Mutating a minibinder against an Asgard protein

The target is a pyridoxamine 5'-phosphate oxidase family protein from the Asgard group.

Target sequence: MSYTQAPPLADEEMGNFLKEAPTARICSINEDGTIHGVPVWFKYESGQFIIATIEKSRKVRNIAKNNNVTLIIDVGSPAIRGVIVYGKAEVDLKAWDPDAINLLAKYMSREEAEKMWQIMNETAKWVKITVKPEKMPSFDYTKDDIWKDLSNKMGW

Starting binder sequence: SLIEELEELLAAIAKLEEKFQQWLTDKFRELVREARKSGGGGLFKSPEDREAFRDHVRLVRLPMEFVAFLRFEAEDDLKDAKRKQ

Here is the predicted structure of the unmutated complex.
């Protein structure tokens, strides 16, 4: 039995993984020191994470007081891969329509993303959270020799 | 107050959900109309029609999941705010 840590995602693999991963969990610090965590949609672009959320949400209030955040992005078996992002968040209230549409277009067609954004923008005030990573430890068990052998035997 | 802001937020989220539901229902009706124009084959019999239907089902899940995360966060936030009063 080996306890060796799985190899990390290389830069190109990281980019591909983050394009296919559907959600992240953003963790922020509550006033009482407990940790708030919720699922969010995200886009990874130019080394930063872009998140759209409602201005009055708890995560936005938390970031305003303490901008340290952690993102957890992973997929489970059989192709176990993940990344933990330690970073600083910035909140932007200015017009960001192209960035919002680009984020939504990760999940749907551009035409659908434009329509979804139109509806969102008509009904609430949205902010862009930009998370700048300070470190991004990652793991890719598809490169682990023991896991590869097991996956092949199981037909994964 | 925070409670008033969160109640307004939940109202906005509810309106967003209603508009998403309307949009997605309108898209489904359009899919049905287009499938009926295929002539005497009936609804969803062709591979193309079944593909469009599966794509619509996938699309319906996505906006509703996005807003479900926001609703839960806001509901829990409001519950916490009321406890601290």
């Amino acid at each position: 039995m080996s306890y060796t840590q799985a190899p990390p995602l290389a830069d190109e693999e990281m980019g591909n993984f983050l394009k296919e991963a559907p959600t992240a969990r953003i963790c922020s610090i509550n006033e009482d020191g407990t940790i708030h965590g919720v699922p969010v949609w995200f886009k990874y672009e130019s080394g930063q994470f872009i998140i759209a959320t409602i201005e009055k949400s708890r995560k936005v209030r938390n970031i305003a007081k303490n901008n340290n955040v952690t993102l957890i992005i992973d997929v489970g078996s059989p192709a176990i891969r993940g990344v933990i992002v330690y970073g600083k968040a910035e909140v932007d209230l200015k017009a960001w329509d192209p960035d919002a549409i680009n984020l939504l277009a990760k999940y749907m067609s551009r035409e659908e993303a434009e329509k979804m954004w139109q509806i969102m923008n008509e009904t609430a005030k949205w902010v862009k959270i930009t998370v700048k990573p300070e470190k991004m430890p990652s793991f890719d068990y598809t490169k682990d020799d023991i896991w590869k052998d097991l996956s092949n035997k199981m037909g994964w | 107050s925070l409670i008033e802001e969160l109640e307004e937020l939940l109202a906005a989220i509810a309106k967003l959900e209603e508009k998403f539901q309307q949009w997605l229902t309108d898209k489904f009706r359009e899919l049905v109309r287009e499938a009926r124009k295929s002539g005497g084959g009936g609804l969803f019999k062709s591979p193309e029609d079944r593909e469009a239907f599966r794509d619509h089902v996938r699309l319906v899940r996505l906006p509703m999941e996005f807003v479900a995360f926001l609703r839960f966060e806001a509901e829990d936030d409001l519950k916490d705010a009321k406890r601290k009063q």

Every structure and binding effect here is computed, not measured.

Does Glu73Trp/Asp77Gln/Asp80Gln strengthen binding to the target? The binder's Glu73 hydrogen-bonds to target His36 and pairs with Lys59, while its aspartates form salt bridges to target Arg58 and, for Asp77, Arg61. No, predicted binding gets far weaker, and the starting design remains the parent sequence. The variant cannot be placed reliably, but removing acids that face a basic patch is a likely cause.

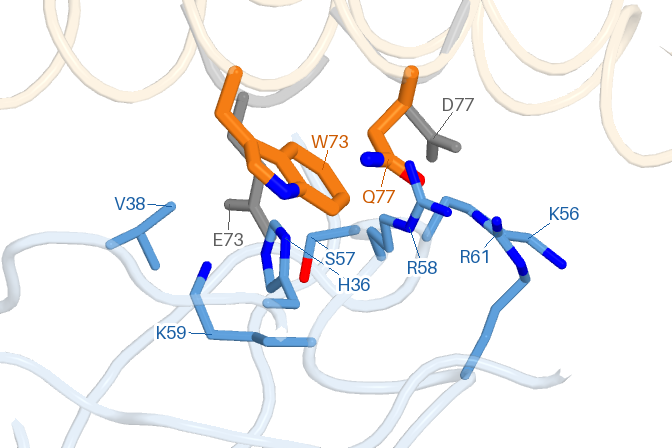
Glu73Trp and Asp77Gln overlaid on the parent's pose near target His36, Arg58, Lys59 and Arg61, with old side chains gray, new ones orange and target residues blue. Each close-up shows one of several predicted models, with close polar atoms joined by dashes; the text counts only contacts that most of the models share.

The binder's Leu16 lies against target Ile119, Met120, Thr123 and Trp126, and its Phe69 against target Thr23 and Pro39. Does Leu16Ile/Phe69Tyr/Glu73Asp weaken or strengthen the association? It is predicted to do neither, so the parent stays. Ile16 reaches only Thr123, Tyr69 keeps the ring's contacts, and Asp73 holds target His36 but loses Lys59. These conservative changes seem tolerable together.

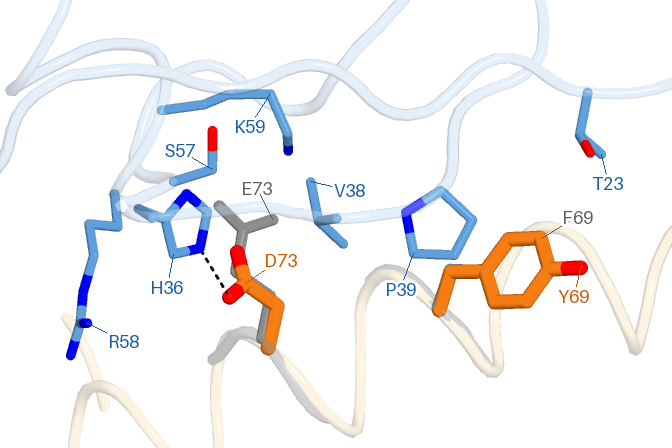
Glu73Asp and Phe69Tyr near target Thr23, His36, Pro39 and Lys59.

Could Leu16Tyr/Phe20Ile/Phe69Met, which includes the ring resting on target Met116, Ile119 and Met120, cost the binder some grip? Yes, the modelled grip loosens greatly. Binder Ile20 loses both methionines, Tyr16 loses target Trp126, and Met69 loses target Thr23. Thinner hydrophobic contact probably explains the drop, though no single mutation can be blamed.

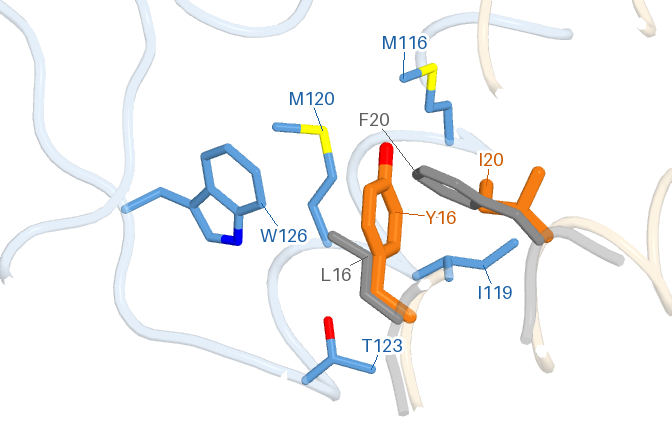
Leu16Tyr and Phe20Ile near target Met116, Ile119, Met120 and Trp126.

Is Leu9Ile/Gly40Leu/Ala68Gly harmful or helpful? Of these binder residues, only Leu9 steadily touches the target, at Ile54 and Lys56. The change is apparently neither in the prediction, and is not kept. Ile9 has the same partners, as suits a similar side chain, and binder Glu65 gains a hydrogen bond to target Trp41.

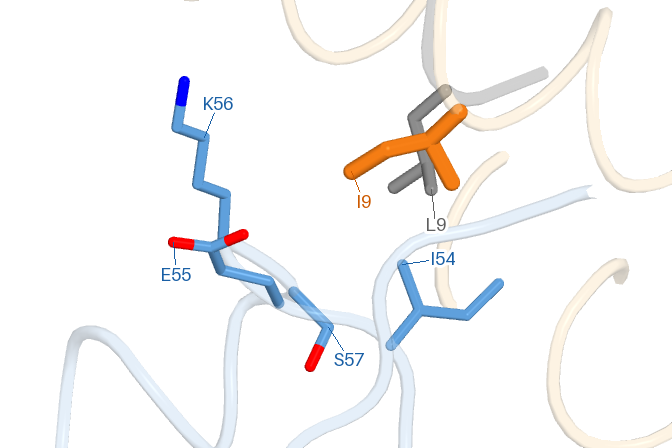
Leu9Ile beside target Ile54 and Lys56.

Does Leu9Ile/Glu65Gln strengthen binding? In the parent, Leu9 meets target Ile54 and Lys56, and Glu65 has no lasting partner. Yes, predicted binding strengthens, and this becomes the parent sequence. Ile9 keeps those contacts and Gln65 hydrogen-bonds to target Trp41. Binder Glu5 also pairs with target Lys56, and binder Leu62 reaches target Tyr107. These additions may explain the gain, although the previous step has a similar Trp41 bond without benefit.

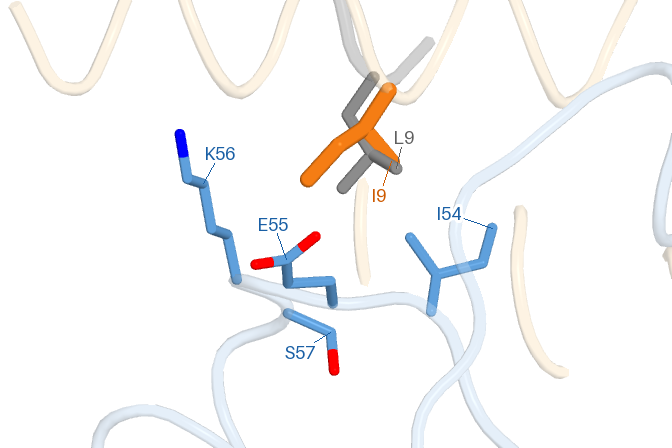
Leu9Ile with target residues Ile54 through Ser57.

Does Phe20Asn/Phe69Trp/Lys84Tyr weaken or strengthen the association? It replaces the binder rings at target Met120 and Pro39, plus a lysine near the like-charged target Arg58. It sharply weakens the computed association. Trp69 adds target Val40 and Trp41, but Asn20 only grazes the surface, Tyr84 has no stable partner, and binder Gln65 loses its hydrogen bond. A small polar residue at 20 plausibly suits the greasy patch poorly.

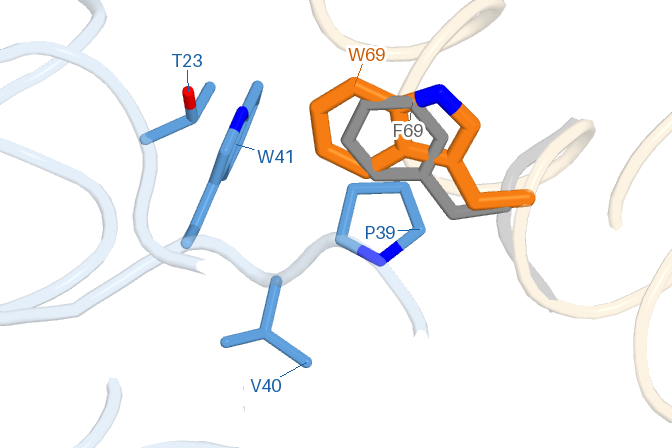
Phe69Trp near target Thr23, Pro39, Val40 and Trp41.

Binder Lys15 touches target Thr123, and binder Phe66 nestles among target Trp41, Met116, Met120 and Trp126. Could Lys15Glu/Phe66Asn cost some grip? Yes, the predicted grip loosens. Glu15 still touches Thr123, whereas Asn66 retains only Trp41, suggesting that the cost comes from an underfilled hydrophobic pocket.

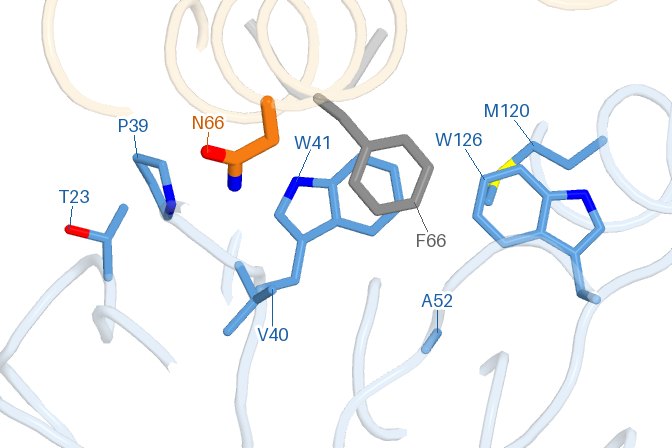
Phe66Asn among target Trp41, Met120 and Trp126.

Is Trp23Gly/Leu70Ile/Asp77Trp harmful or helpful? Binder Trp23 covers target Glu112, Lys115, Met116 and Ile119; Leu70 meets target Ile54 and Trp126; and Asp77 pairs with the target arginines. It is very harmful, by prediction. Ile70 keeps its partners, but Gly23 makes no lasting contact, and Trp77 lies along the arginines without salt bridges. Both losses probably matter, and glycine may also destabilize the helix.

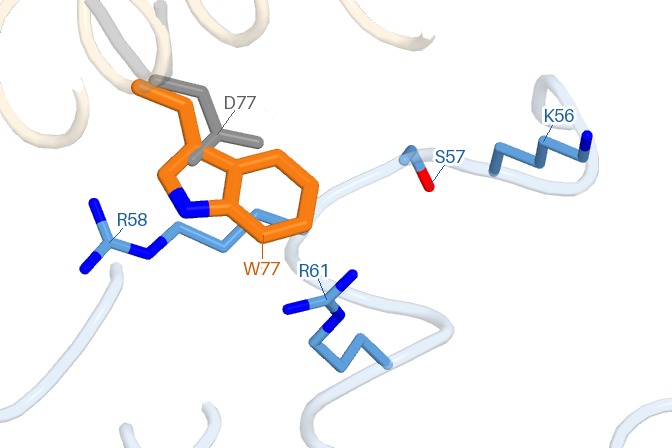
Asp77Trp near target Ser57, Arg58 and Arg61.

Does Leu62Phe/Pro63Lys/Lys84Arg strengthen binding? Binder Leu62 touches target Trp41 and Tyr107, Pro63 touches target Met116, and Lys84 sits near target Arg58. No, predicted binding stays about the same. Phe62 adds target Leu104, Met108 and Met116, while Lys63 loses contact and Arg84 retains the like charge. Binder Gln65 also loses its hydrogen bond, so gains and losses may cancel.

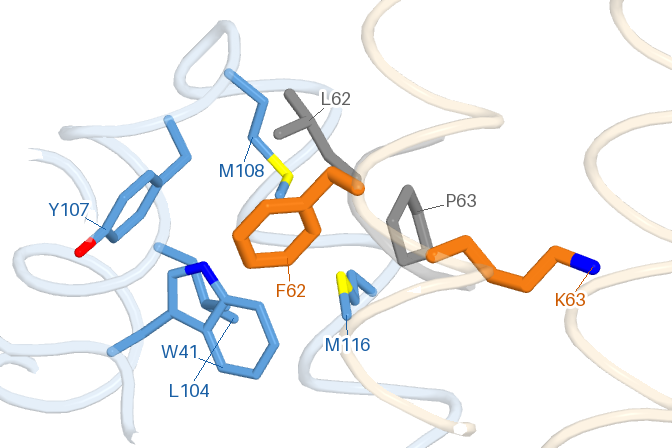
Leu62Phe and Pro63Lys near target Trp41, Leu104, Tyr107, Met108 and Met116.

Does Leu59Phe/Leu70Tyr/Glu73Asp weaken or strengthen the association? Binder Leu59 rests on target Met108 and Glu112, Leu70 on target Ile54 and Trp126, and Glu73 bonds to target His36 and Lys59. It does neither in the model. Phe59 and Asp73 keep those partners, while Tyr70 trades Ile54 for target Thr53 and a hydrogen bond to the Ala52 backbone. The shorter acid again seems adequate.

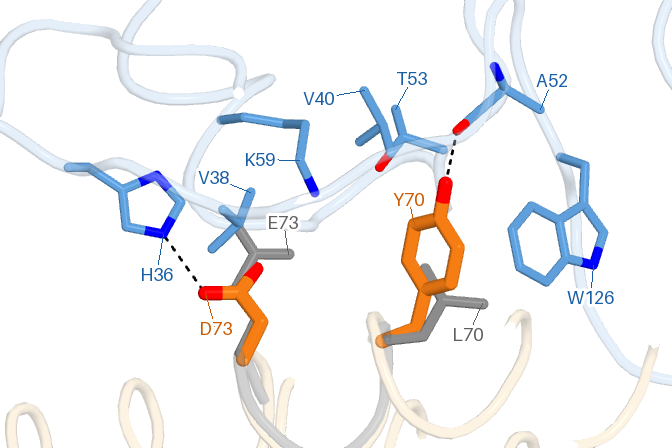
Glu73Asp and Leu70Tyr near target His36, Ala52, Thr53, Lys59 and Trp126.

Could Ile13Asn/Lys15Arg/Lys19Asp cost some grip, given that Ile13 touches target Ile54 and the lysines together cover target Ile119 and Thr123? Yes, the computed grip loosens. All three replacements merely brush those residues. The lysines probably contribute through their long carbon chains, which a short aspartate cannot imitate.

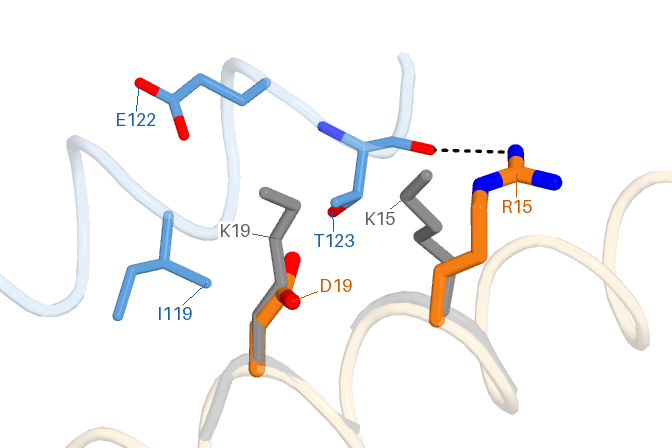
Lys19Asp and Lys15Arg near target Ile119, Glu122 and Thr123.

Is Ala12Gln/Glu18Lys harmful or helpful, when Ala12 scarcely reaches target Thr123 and Ala124, and Glu18 has no regular partner? Neither, the prediction suggests, and the parent stands. Gln12 settles against Ala124 and Lys18 stays free, so the added contact seems too peripheral to matter.

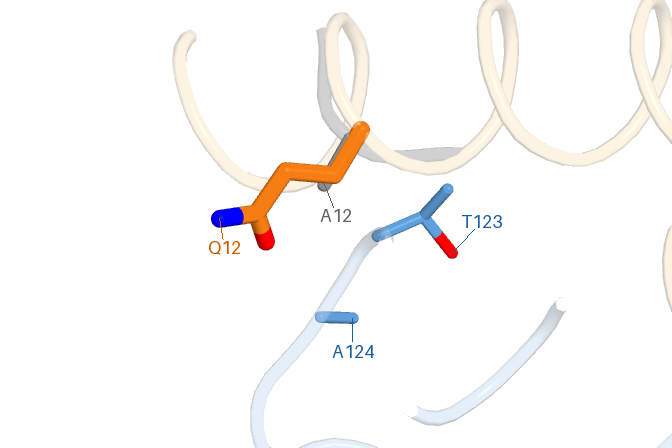
Ala12Gln beside target Thr123 and Ala124.

Does Leu16Arg/Leu59Ile/Phe66Trp strengthen binding? Binder Leu16 and Phe66 share target Met120 and Trp126, and Leu59 meets target Met108 and Glu112. No, predicted binding gets much weaker. Trp66 adds target Leu104 and Trp117, but Ile59 loses contact, and Arg16 leaves Trp126 while hydrogen-bonding to the backbone of target Ile119. A charge on a hydrophobic surface, or a crowded pocket, may outweigh the new contacts.

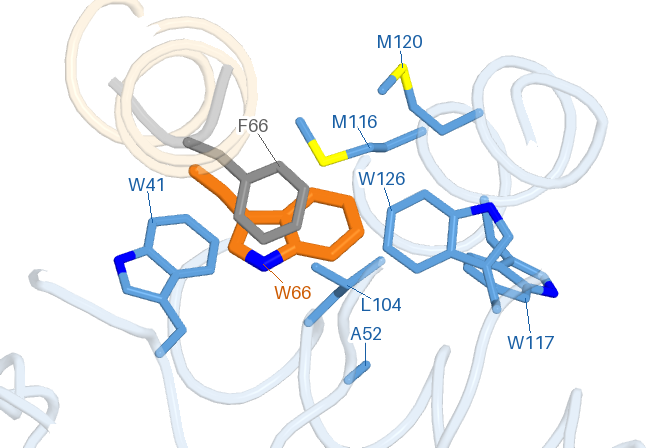
Phe66Trp among target Trp41, Leu104, Trp117, Met120 and Trp126.

Does Ile9Leu/Arg58Lys/Glu73Gln weaken or strengthen the association? Binder Ile9 touches target Ile54 and Lys56, the binder's own Arg58 is unengaged, and Glu73 holds target His36 and Lys59. It weakens the modelled association. Leu9 keeps only Ile54. Gln73 hydrogen-bonds to target Lys59 and the Pro39 backbone but loses His36 and the salt bridge. Since variants with aspartate hold up, negative charge probably matters here.

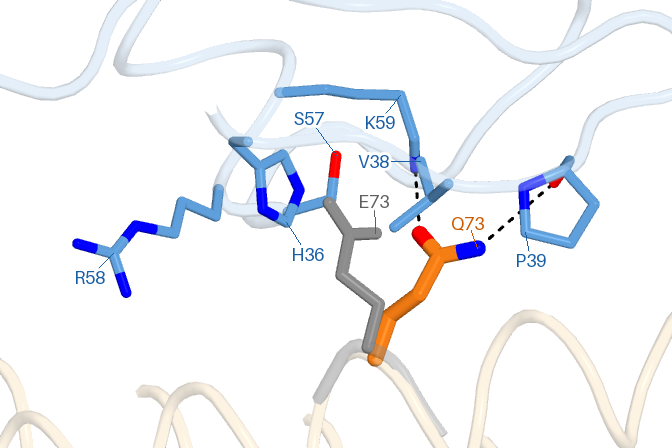
Glu73Gln near target His36, Val38, Pro39 and Lys59.

Could Ile9Thr/Glu18Lys/Pro63Ala cost some grip? Binder Ile9 meets target Ile54 and Lys56, Glu18 is free, and Pro63 touches target Met116. No, the predicted grip tightens, and all three mutations enter the parent sequence. Thr9 keeps only Ile54, Lys18 and Ala63 have no lasting partners, and binder Glu5 loses its salt bridge, though Glu73 gains a hydrogen bond to the backbone of target Arg58. The contacts hardly explain the gain; removing a proline may steady the helix.

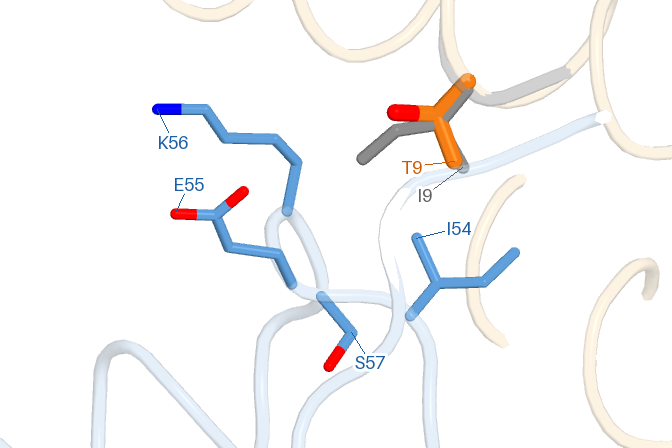
Ile9Thr beside target Ile54 and Lys56.

Is Thr9Ile/Ala12Gln/Lys37Arg harmful or helpful? Binder Thr9 touches target Ile54, Ala12 skims target Thr123 and Ala124, and Lys37 is unengaged. Apparently neither, as computed, so the parent stays. Ile9 regains target Lys56, as does binder Glu5's salt bridge, and Gln12 rests on Thr123 and Ala124. Extra contact here seems to buy little.

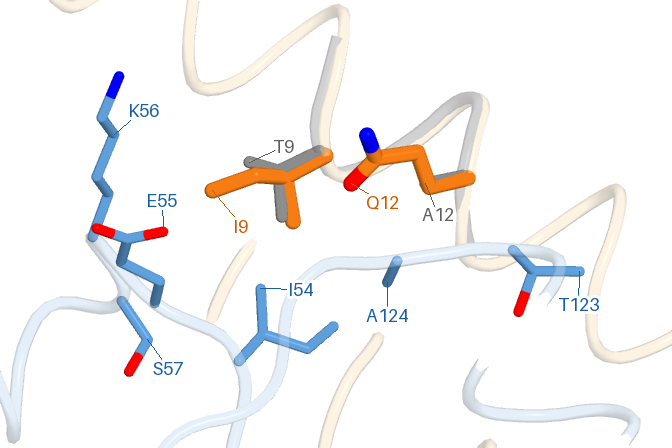
Thr9Ile and Ala12Gln near target Ile54, Lys56, Thr123 and Ala124.

Does Lys27Glu/Leu59Arg/Asp77Pro strengthen binding? Binder Lys27 pairs with target Glu112, Leu59 touches target Met108 and Glu112, and Asp77 pairs with target Arg58 and Arg61. No, predicted binding gets far weaker. Arg59 forms a salt bridge with Glu112, but Glu27 puts a like charge beside it, and binder positions 77 and 80 lose their salt bridges. Poorer charge matching and a proline within the helix are likely causes.

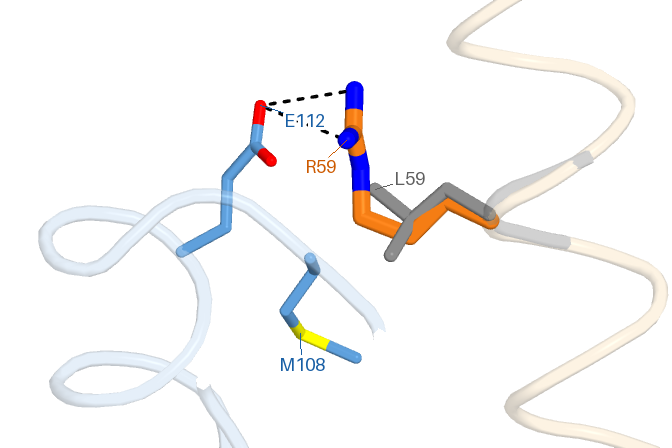
Leu59Arg near target Met108 and Glu112.

Does Thr25Val/Asp49Ser/Arg54Glu, at binder positions with no persistent target contact, weaken or strengthen the association? It is expected to do neither, and is not kept. The new residues also stay off the target, which probably explains the result.

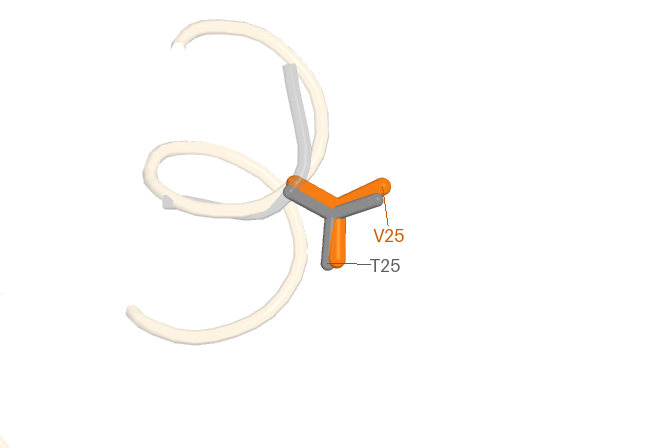
Thr25Val, with no target residue close enough to draw.

The best design overall carries Leu9Thr/Glu18Lys/Pro63Ala/Glu65Gln relative to the start. It is predicted to bind better, with a confidently modelled interface.

Final binder sequence: SLIEELEETLAAIAKLEKKFQQWLTDKFRELVREARKSGGGGLFKSPEDREAFRDHVRLVRLAMQFVAFLRFEAEDDLKDAKRKQ

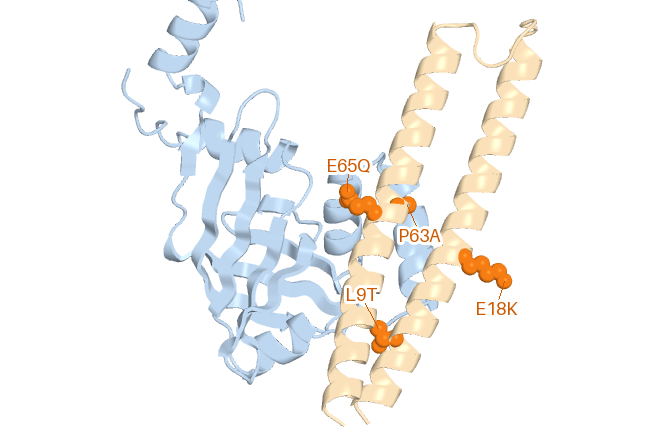
The final complex, with the target pale blue, the binder pale orange and side chains that differ from the start as orange spheres.

The predictions favor a large hydrophobic face on the binder: aromatic Phe20, Trp23 and Phe66 with an aliphatic residue at 16, together covering target Trp41, Met116, Ile119, Met120 and Trp126. Binder Ile13 and the long chain of Lys19 appear to support it. They also favor acids at binder positions 73, 77 and 80, facing target His36, Arg58, Lys59 and Arg61, with either glutamate or aspartate at 73. The best design has Gln65 bonded to target Trp41, Lys27 paired with target Glu112, and alanine in place of proline at 63. Binder positions 9, 12, 59, 62, 69 and 70 accept some variation.

Because every step combines mutations, the role of each position is an inference. With that caution, the predictions argue against shrinking the central rings or making them polar, placing a charge at 16, neutralizing the acids, and putting glycine or proline at helical positions that carry the interface.